Edits to a nanobody designed against a carboxymuconolactone decarboxylase family protein

The target is a carboxymuconolactone decarboxylase family protein from Actinomycetota.

Target sequence: MGAAMAENGEKVMGRFLGAENVERGQAFLEALDPELHRYVIEFVYGQVYSGDVLDPKTRALCTVAMLACLDQQLQLAVYARSARRLGASEDEIREVLRQVAVYGGFPCAWNALATMKRALANAPDISA

Starting nanobody, numbered sequentially along the chain: QVQLVESGGGSVQPGESLRLSCQASGRLSDLNILAWYRQAPGKQRELVARITGSGKTKYGDSAWGRFTISRDNTRNTVYLQMTSLNVEDTAVYYCNGIVVRSPYGYDFHDYWGRGTQVTVSS

Co-folded model of the target and the binder:
């Protein structure tokens, strides 16, 4: 589980965040807490985000919806970019964020739409 | 703010060794990644070696097996020990340090030294 899971987790992290960002993200996590770093690489990316029942685009859109409902604006900006990288259109992301109003309320939906627009305007190159 | 100053460059003959040093003006431990890059005339800058705060290392293809990166946080210095030098190693060597501000990797700031010349000739 260790080395093979860590290698897989790094690859999956790159799929969502961009391969060029993986080493820096890991260095931040290592400095913050080595145990949390291992959980993020091995469990979050190496297991949960490695699942294949949902294709990566669908998984990213679900992540966007959850983060929007939780009003997690920093993480929402990150995963809106991930959704674009994985093939979601801006219109698809917008539709998901309209749906957030049903359960997260209009302030969550409004904040999420504004964050998505800023995040995508500041990410001209989304390829890995 | 961090300033990086390289030293230890010079002229050597093939097969010889050289140790480059990079002194940081701030705390070296505040940099998440430290690296050495090099640029030969007419070529693009390439990674030679890098080291994280936890001591994990990675080497460029041209450096593997011959060069060693290390850090000394007490002396605020990162080193590049180069052995078995050859003519293709002639380049300006740059010290690089990166502060990373999030787990996502794209919120960061680079610091670069001015470089130090290494020349390998017979």
């Amino acid at each position: 589980m260790g080395a093979a899971m860590a290698e897989n987790g790094e690859k999956v992290m790159g799929r969502f965040l961009g391969a060029e960002n993986v080493e820096r993200g890991q260095a931040f996590l290592e400095a913050l807490d080595p145990e949390l770093h291992r959980y993020v690489i091995e469990f979050v990316y190496g297991q949960v985000y490695s699942g294949d029942v949902l294709d990566p685009k669908t998984r990213a859109l679900c992540t966007v919806a959850m983060l929007a409902c939780l009003d997690q604006q920093l993480q929402l900006a990150v995963y809106a970019r991930s959704a674009r990288r994985l093939g979601a259109s801006e219109d698809e992301i917008r539709e998901v964020l309209r749906q957030v109003a049903v359960y997260g309320g209009f302030p969550c939906a409004w904040n999420a739409l504004a964050t998505m627009k800023r995040a995508l305007a500041n990410a001209p190159d989304i390829s890995a | 703010q961090v300033q990086l100053v390289e030293s230890g460059g010079g002229s050597v003959q093939p097969g010889e060794s050289l140790r480059l040093s990079c002194q940081a003006s701030g705390r070296l431990s505040d940099l998440n990644i430290l690296a050495w890059y090099r640029q030969a005339p007419g070529k693009q800058r390439e990674l030679v070696a890098r080291i994280t705060g936890s001591g994990k290392t990675k080497y460029g293809d041209s450096a593997w097996g011959r060069f060693t990166i290390s850090r000394d946080n007490t002396r605020n210095t990162v080193y590049l020990q180069m052995t078995s030098l050859n003519v293709e190693d002639t380049a300006v060597y740059y010290c690089n340090g990166i502060v990373v501000r999030s787990p996502y990797g794209y919120d960061f700031h680079d610091y670069w030294g001015r470089g130090t010349q290494v020349t390998v000739s017979s």

All structures and binding outcomes here are computed predictions, not measurements.

The first trial, N32->L/F108->Y, leaves the predicted stability of the complex about the same as for the starting design, which remains the reference. In the binder's CDR1, N32 only grazes target A27, F28 and A31, whereas leucine rests against them. In CDR3, either ring at position 108 lies against target R24, and binder Y106 gains a hydrogen bond to the backbone of target L17. These added contacts bring no net benefit.

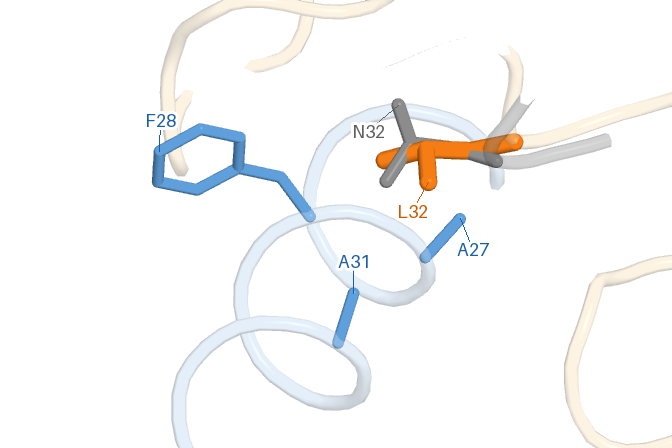
N32->L beside target A27, F28 and A31, with the old side chain in gray, the new one in orange and target residues in blue. Throughout, dashed lines are the polar contacts of just the one model drawn; only those that persist from model to model count as bonds in the text.

The next trial evaluates V100->L/Y104->L, and this binder is predicted to bind far more weakly than the reference. Both positions are in CDR3, where V100 sits against target R24 and F28, while Y104 touches target L17 and V78 and hydrogen-bonds to Q75. The variant has no reliable modelled placement. Leucine preserves hydrophobic character, so shape may matter here, but the two edits cannot be separated.

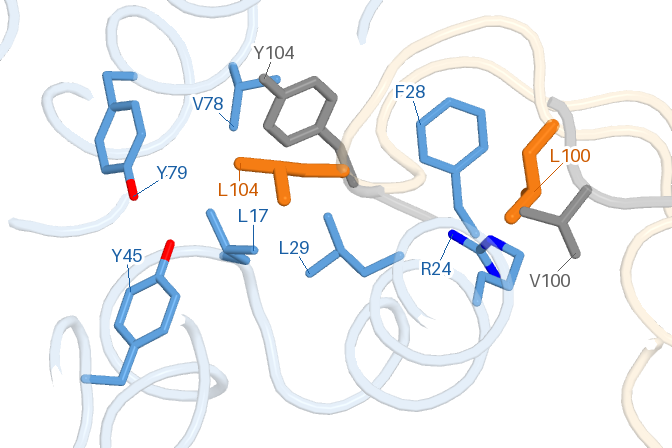
V100->L/Y104->L among target L17, R24, F28, L29, V78 and Y79.

Y106->D/F108->Y improves predicted binding to the target. Binder Y106 lies against target N21, V78 and R81; aspartate trades that broad contact for a salt bridge with R81. Position 108 stays against target R24, and binder Y104 now touches target Q75 without hydrogen-bonding to it. Pairing an acid with the arginine is a plausible source of the gain, although the trial does not isolate it. Both edits carry forward as the new reference.

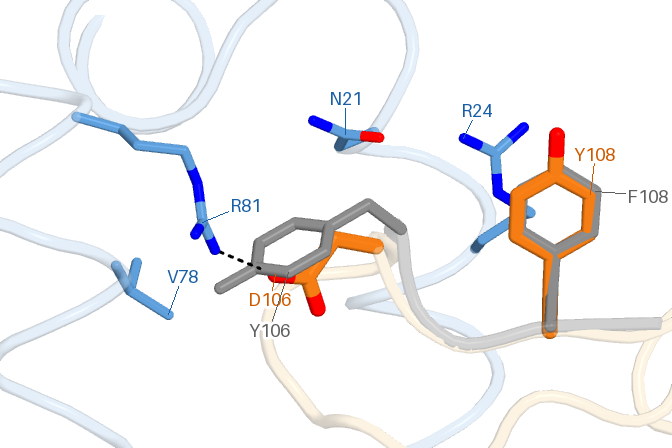
Y106->D/F108->Y with target N21, R24, V78 and R81.

I33->L/Y108->F is predicted to be neutral for binding, and the reference stands. Leucine at CDR1 position 33 meets the same target residues as isoleucine: E23, R24 and A27. Phenylalanine likewise keeps the contact of position 108 with target R24, suggesting that the tyrosine hydroxyl contributes little.

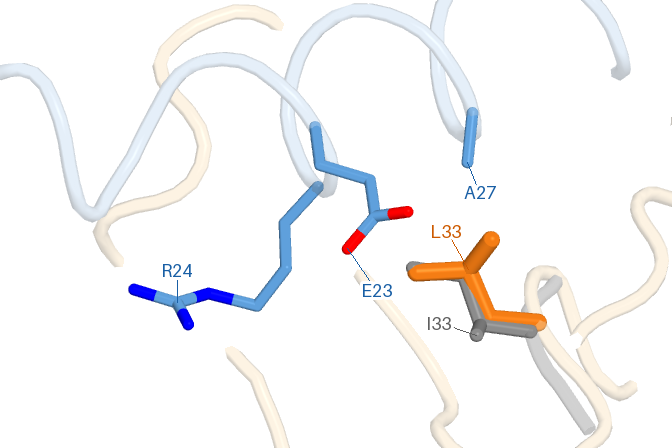
I33->L beside target E23, R24 and A27.

With G105->K/Y108->R in place, predicted binding is much weaker than for the reference. Binder G105 hydrogen-bonds through its backbone to target R24, and Y108 lies against the same arginine. The variant cannot be placed with confidence. Adding positive charges near R24 may cause repulsion, and lysine may also crowd the space that glycine leaves open.

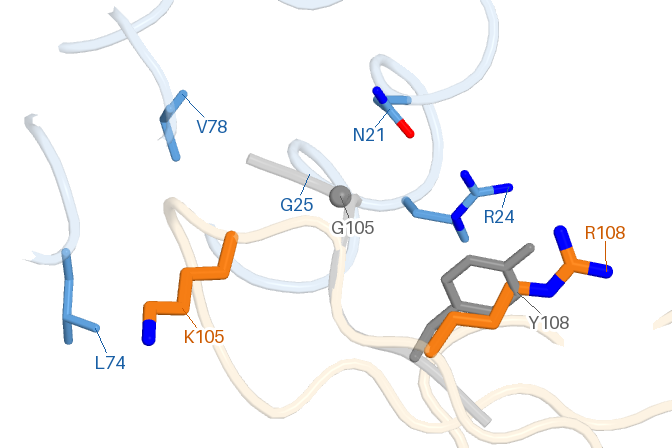
G105->K/Y108->R laid onto the earlier design's pose, with target N21, R24, G25, L74 and V78.

Predicted affinity after N32->T/G105->V is greatly reduced. In the reference, binder N32 touches target A27 and hydrogen-bonds to its backbone, while G105 makes its backbone bond to target R24. Again, no dependable pose emerges. Neither new residue is charged, so crowding or backbone strain from the branched valine is a reasonable suspect, though threonine may contribute.

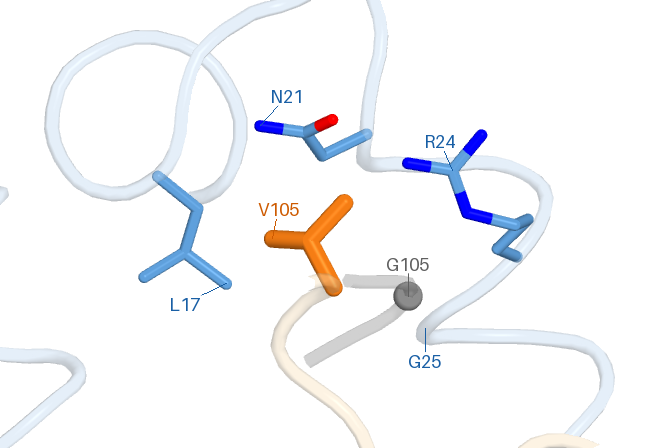
G105->V near target L17, N21, R24 and G25.

The single edit Y108->E strongly destabilizes the modelled complex. Glutamate keeps the contact with target R24 and adds a salt bridge to it, so the contacts alone do not explain the loss. One inference is that a flat ring serves this arginine better than a flexible acid, which is costly to strip of water.

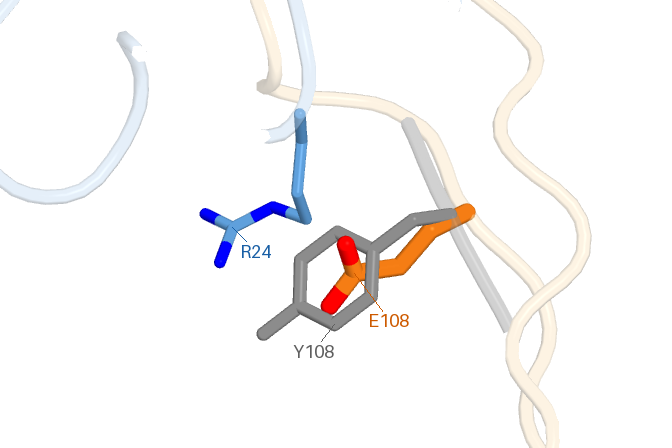
Y108->E beside target R24.

The binder carrying V100->W is expected to bind far more weakly than the reference. The compact valine fits against target R24 and F28, whereas the tryptophan variant yields no trustworthy pose. Because this edit stands alone, the loss belongs to position 100, where the large indole probably exceeds the available room.

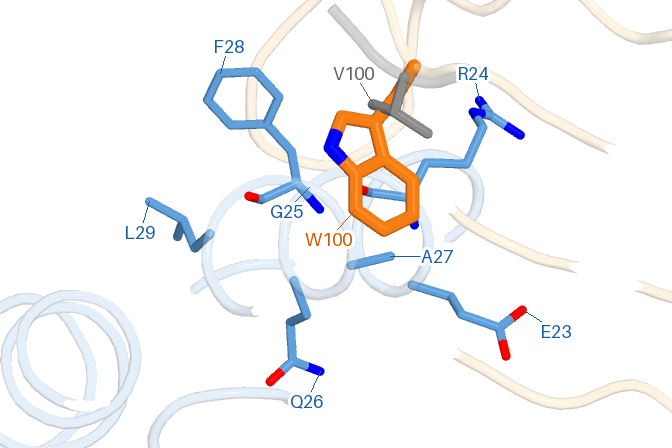
V100->W laid onto the earlier design's pose, with target residues E23 through L29.

K58->R does not appreciably move predicted binding and is not retained. In the binder's CDR2, K58 has no persistent contact with the target, and arginine only brushes target E23. The charges are complementary, but the position appears too peripheral for this exchange to matter.

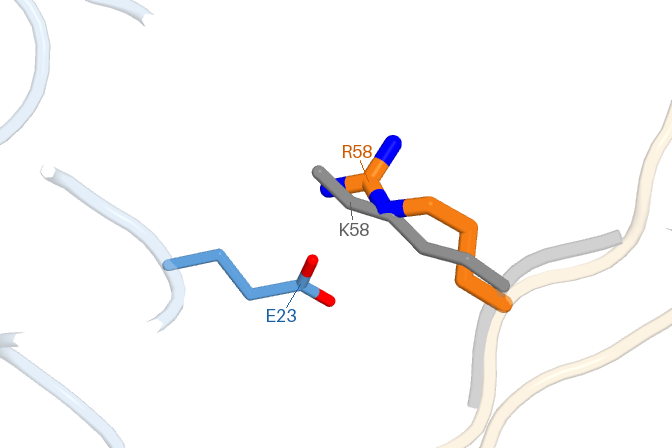
K58->R near target E23.

T52->R is predicted to be favorable for binding. Also in CDR2, T52 makes only marginal contact with target E30. Arginine lies along target E23 and A27 and forms a salt bridge with E30. Its length and positive charge appear well matched to this acidic side of the target helix, where binder R50 already pairs with E23. The edit joins Y106->D/F108->Y in the new reference.

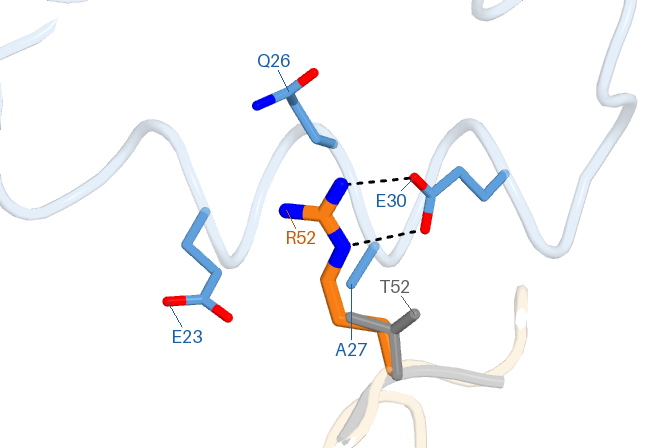
T52->R with target E23, Q26, A27 and E30.

With Y104->D/Y108->D in place, modelled binding falls far below that of the reference. The aspartates form salt bridges, binder D104 with target R81 and binder D108 with target R24. D104 also keeps contact with target L17 and V78 and gains a backbone hydrogen bond with N21, but leaves Q75. Binder P103 shifts from target L29 toward V78, and G105 loses its bond to R24. The new charge pairs apparently cannot make up for the missing rings and the altered seating of the loop.

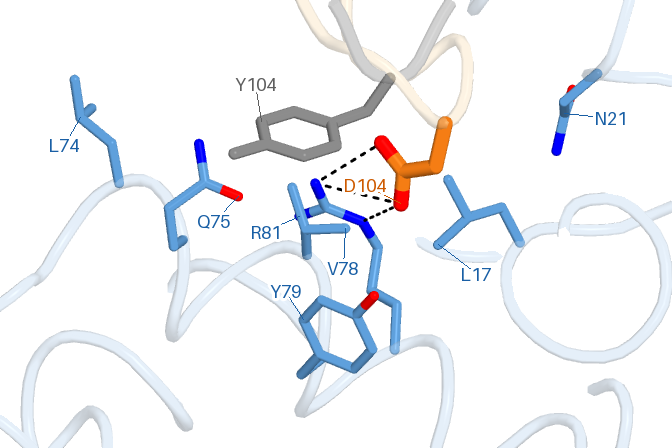
Y104->D among target L17, N21, Q75, V78 and R81.

Predicted affinity after Y104->I/Y108->D also drops sharply. Isoleucine leaves target L17 and Q75 and settles against A77, V78 and R81, with a backbone hydrogen bond to R81. Binder D108 again pairs with target R24. Binder N32 and P103 lose target A27 and L29, respectively, and the G105 backbone bond disappears. The loop seems displaced, though either edit could be responsible.

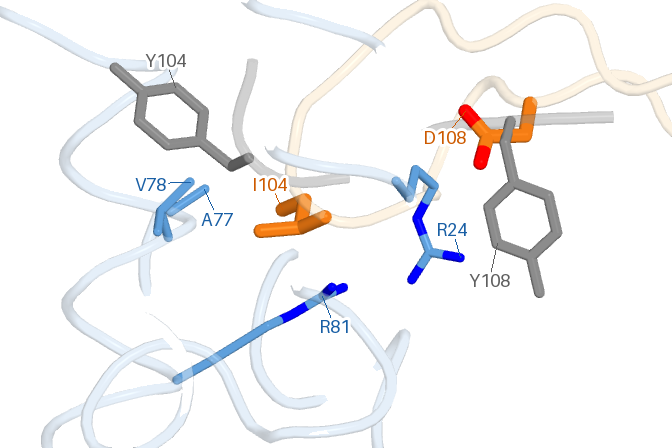
Y104->I/Y108->D with target R24, A77, V78 and R81, the old binder laid onto the new pose.

Y104->F/G105->R markedly destabilizes the predicted complex. Phenylalanine keeps target Q75 and V78 but exchanges L17 for L74. Arginine at 105 also touches target L74, and the backbone bond to R24 is gone. Binder D106 loses its salt bridge with target R81, and P103 leaves target L29. The long side chain replacing glycine may force this rearrangement, but the pair does not establish that.

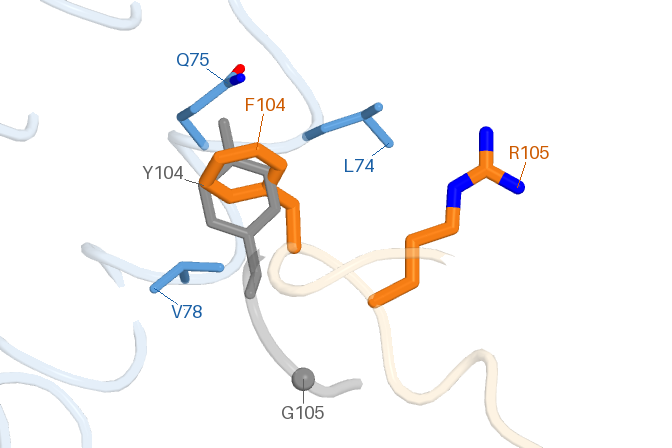
Y104->F/G105->R with target L74, Q75 and V78, the old binder laid onto the new pose.

The following trial tests I98->G/G105->W, and the binder is predicted to bind much more weakly than the reference. Glycine at CDR3 position 98 removes a faint contact with target R24. Tryptophan at 105 spreads across target L17, N21, R24, G25 and L29, but without the backbone bond. Binder R52 gains target Q26, while binder N32, P103 and Y104 lose target A27, L29 and L17, respectively. The indole probably makes its contacts at its neighbors' expense, and removing I98 may also loosen the loop.

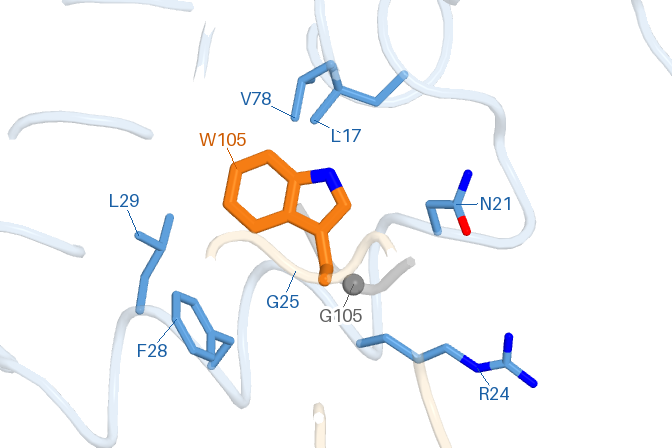
G105->W among target L17, N21, R24, G25, F28 and L29.

V100->L/Y108->F severely impairs predicted binding. Leucine keeps target R24 and F28 and reaches A27, while phenylalanine stays against R24. Binder N32 loses its contact with target A27, and binder S54 no longer rests against target E30. Since Y108->F was tolerated alongside I33->L, suspicion falls on L100, whose extra length may push CDR1 and CDR2 away from the helix.

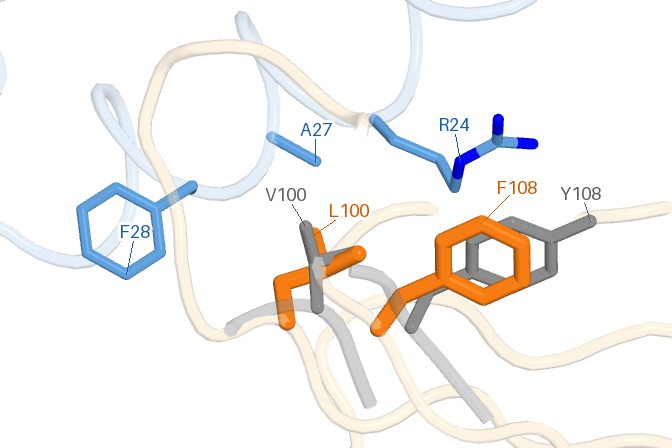
V100->L/Y108->F with target R24, A27 and F28.

Y108->I is unfavorable for predicted binding, though less so than glutamate was at this position. Isoleucine still touches target R24, but binder G105 loses its backbone bond to that residue. A flat ring may hold the arginine in position for this bond in a way that a branched aliphatic side chain cannot.

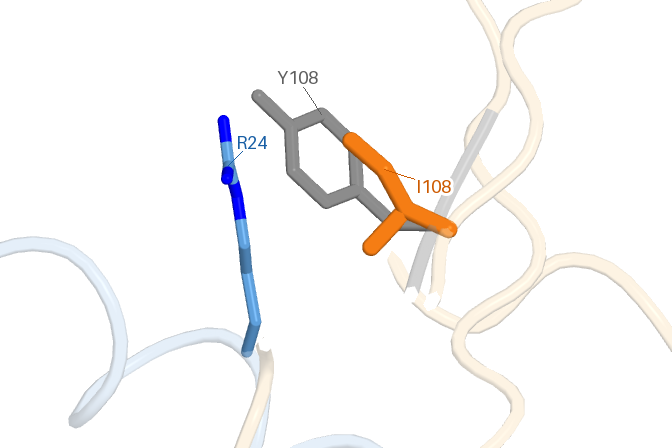
Y108->I beside target R24.

With N32->S/S102->G in place, predicted binding is weaker than for the reference. Serine at 32 retains the contact with target A27. In CDR3, S102 skims target R24, G25 and F28, and glycine skims only G25 and F28. Such small contact changes explain little; added loop flexibility is one possible cause.

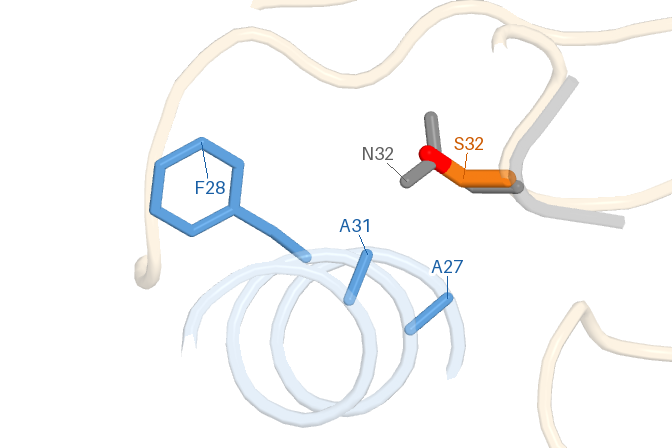
N32->S near target A27, F28 and A31.

Predicted affinity after Y104->F/Y108->H is essentially unchanged, and the reference is kept. Phenylalanine preserves the contacts of position 104 with target L17, Q75 and V78, and histidine remains against target R24. Both positions appear to need a ring more than a hydroxyl. This tolerance also points toward R105 as the cause of the earlier loss with Y104->F/G105->R.

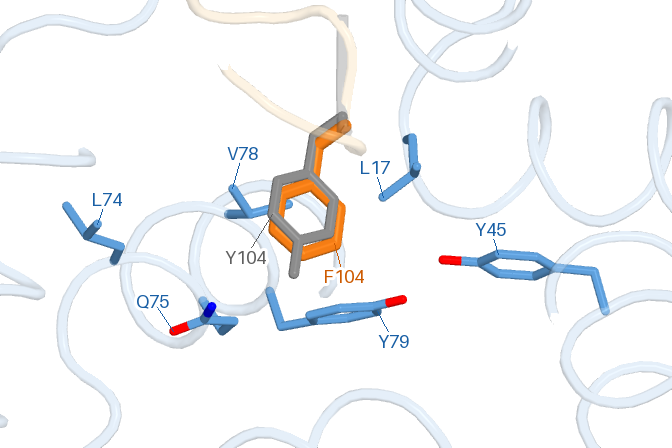
Y104->F among target L17, L74, Q75, V78 and Y79.

The best design overall carries T52->R/Y106->D/F108->Y. It has a confidently modelled interface and is predicted to bind far better than the starting nanobody.

Final sequence: QVQLVESGGGSVQPGESLRLSCQASGRLSDLNILAWYRQAPGKQRELVARIRGSGKTKYGDSAWGRFTISRDNTRNTVYLQMTSLNVEDTAVYYCNGIVVRSPYGDDYHDYWGRGTQVTVSS

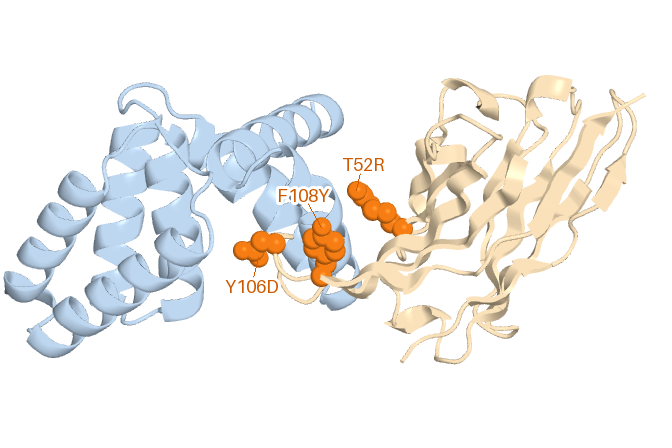
The whole final complex, with the target in pale blue, the binder in pale orange and the side chains that differ from the start as orange spheres.

For this target, the predictions favor a closely fitted CDR3 flanked by complementary charges. Binder position 100 suits a compact valine against target R24 and F28, with P103 nearby against F28 and L29. Position 104 suits tyrosine or phenylalanine against target L17, Q75 and V78. Position 105 is best left as glycine, bonded through its backbone to target R24: every variant replacing it fares much worse, although each carries a second edit. Position 108 suits a flat ring against R24, whether tyrosine, phenylalanine or histidine.

Around this core, the predictions favor basic CDR2 residues facing the target's acids, with R50 paired to E23, and R52 and K56 paired to E30. They also favor the design in which binder D106 meets target R81. CDR1 accepts isoleucine or leucine at 33 against target E23, R24 and A27, and shows no clear gain from changing N32. The changes to avoid are added bulk at 100 or 105 and loss of the rings at 104 or 108, even when the replacement offers a new salt bridge or a wider contact surface.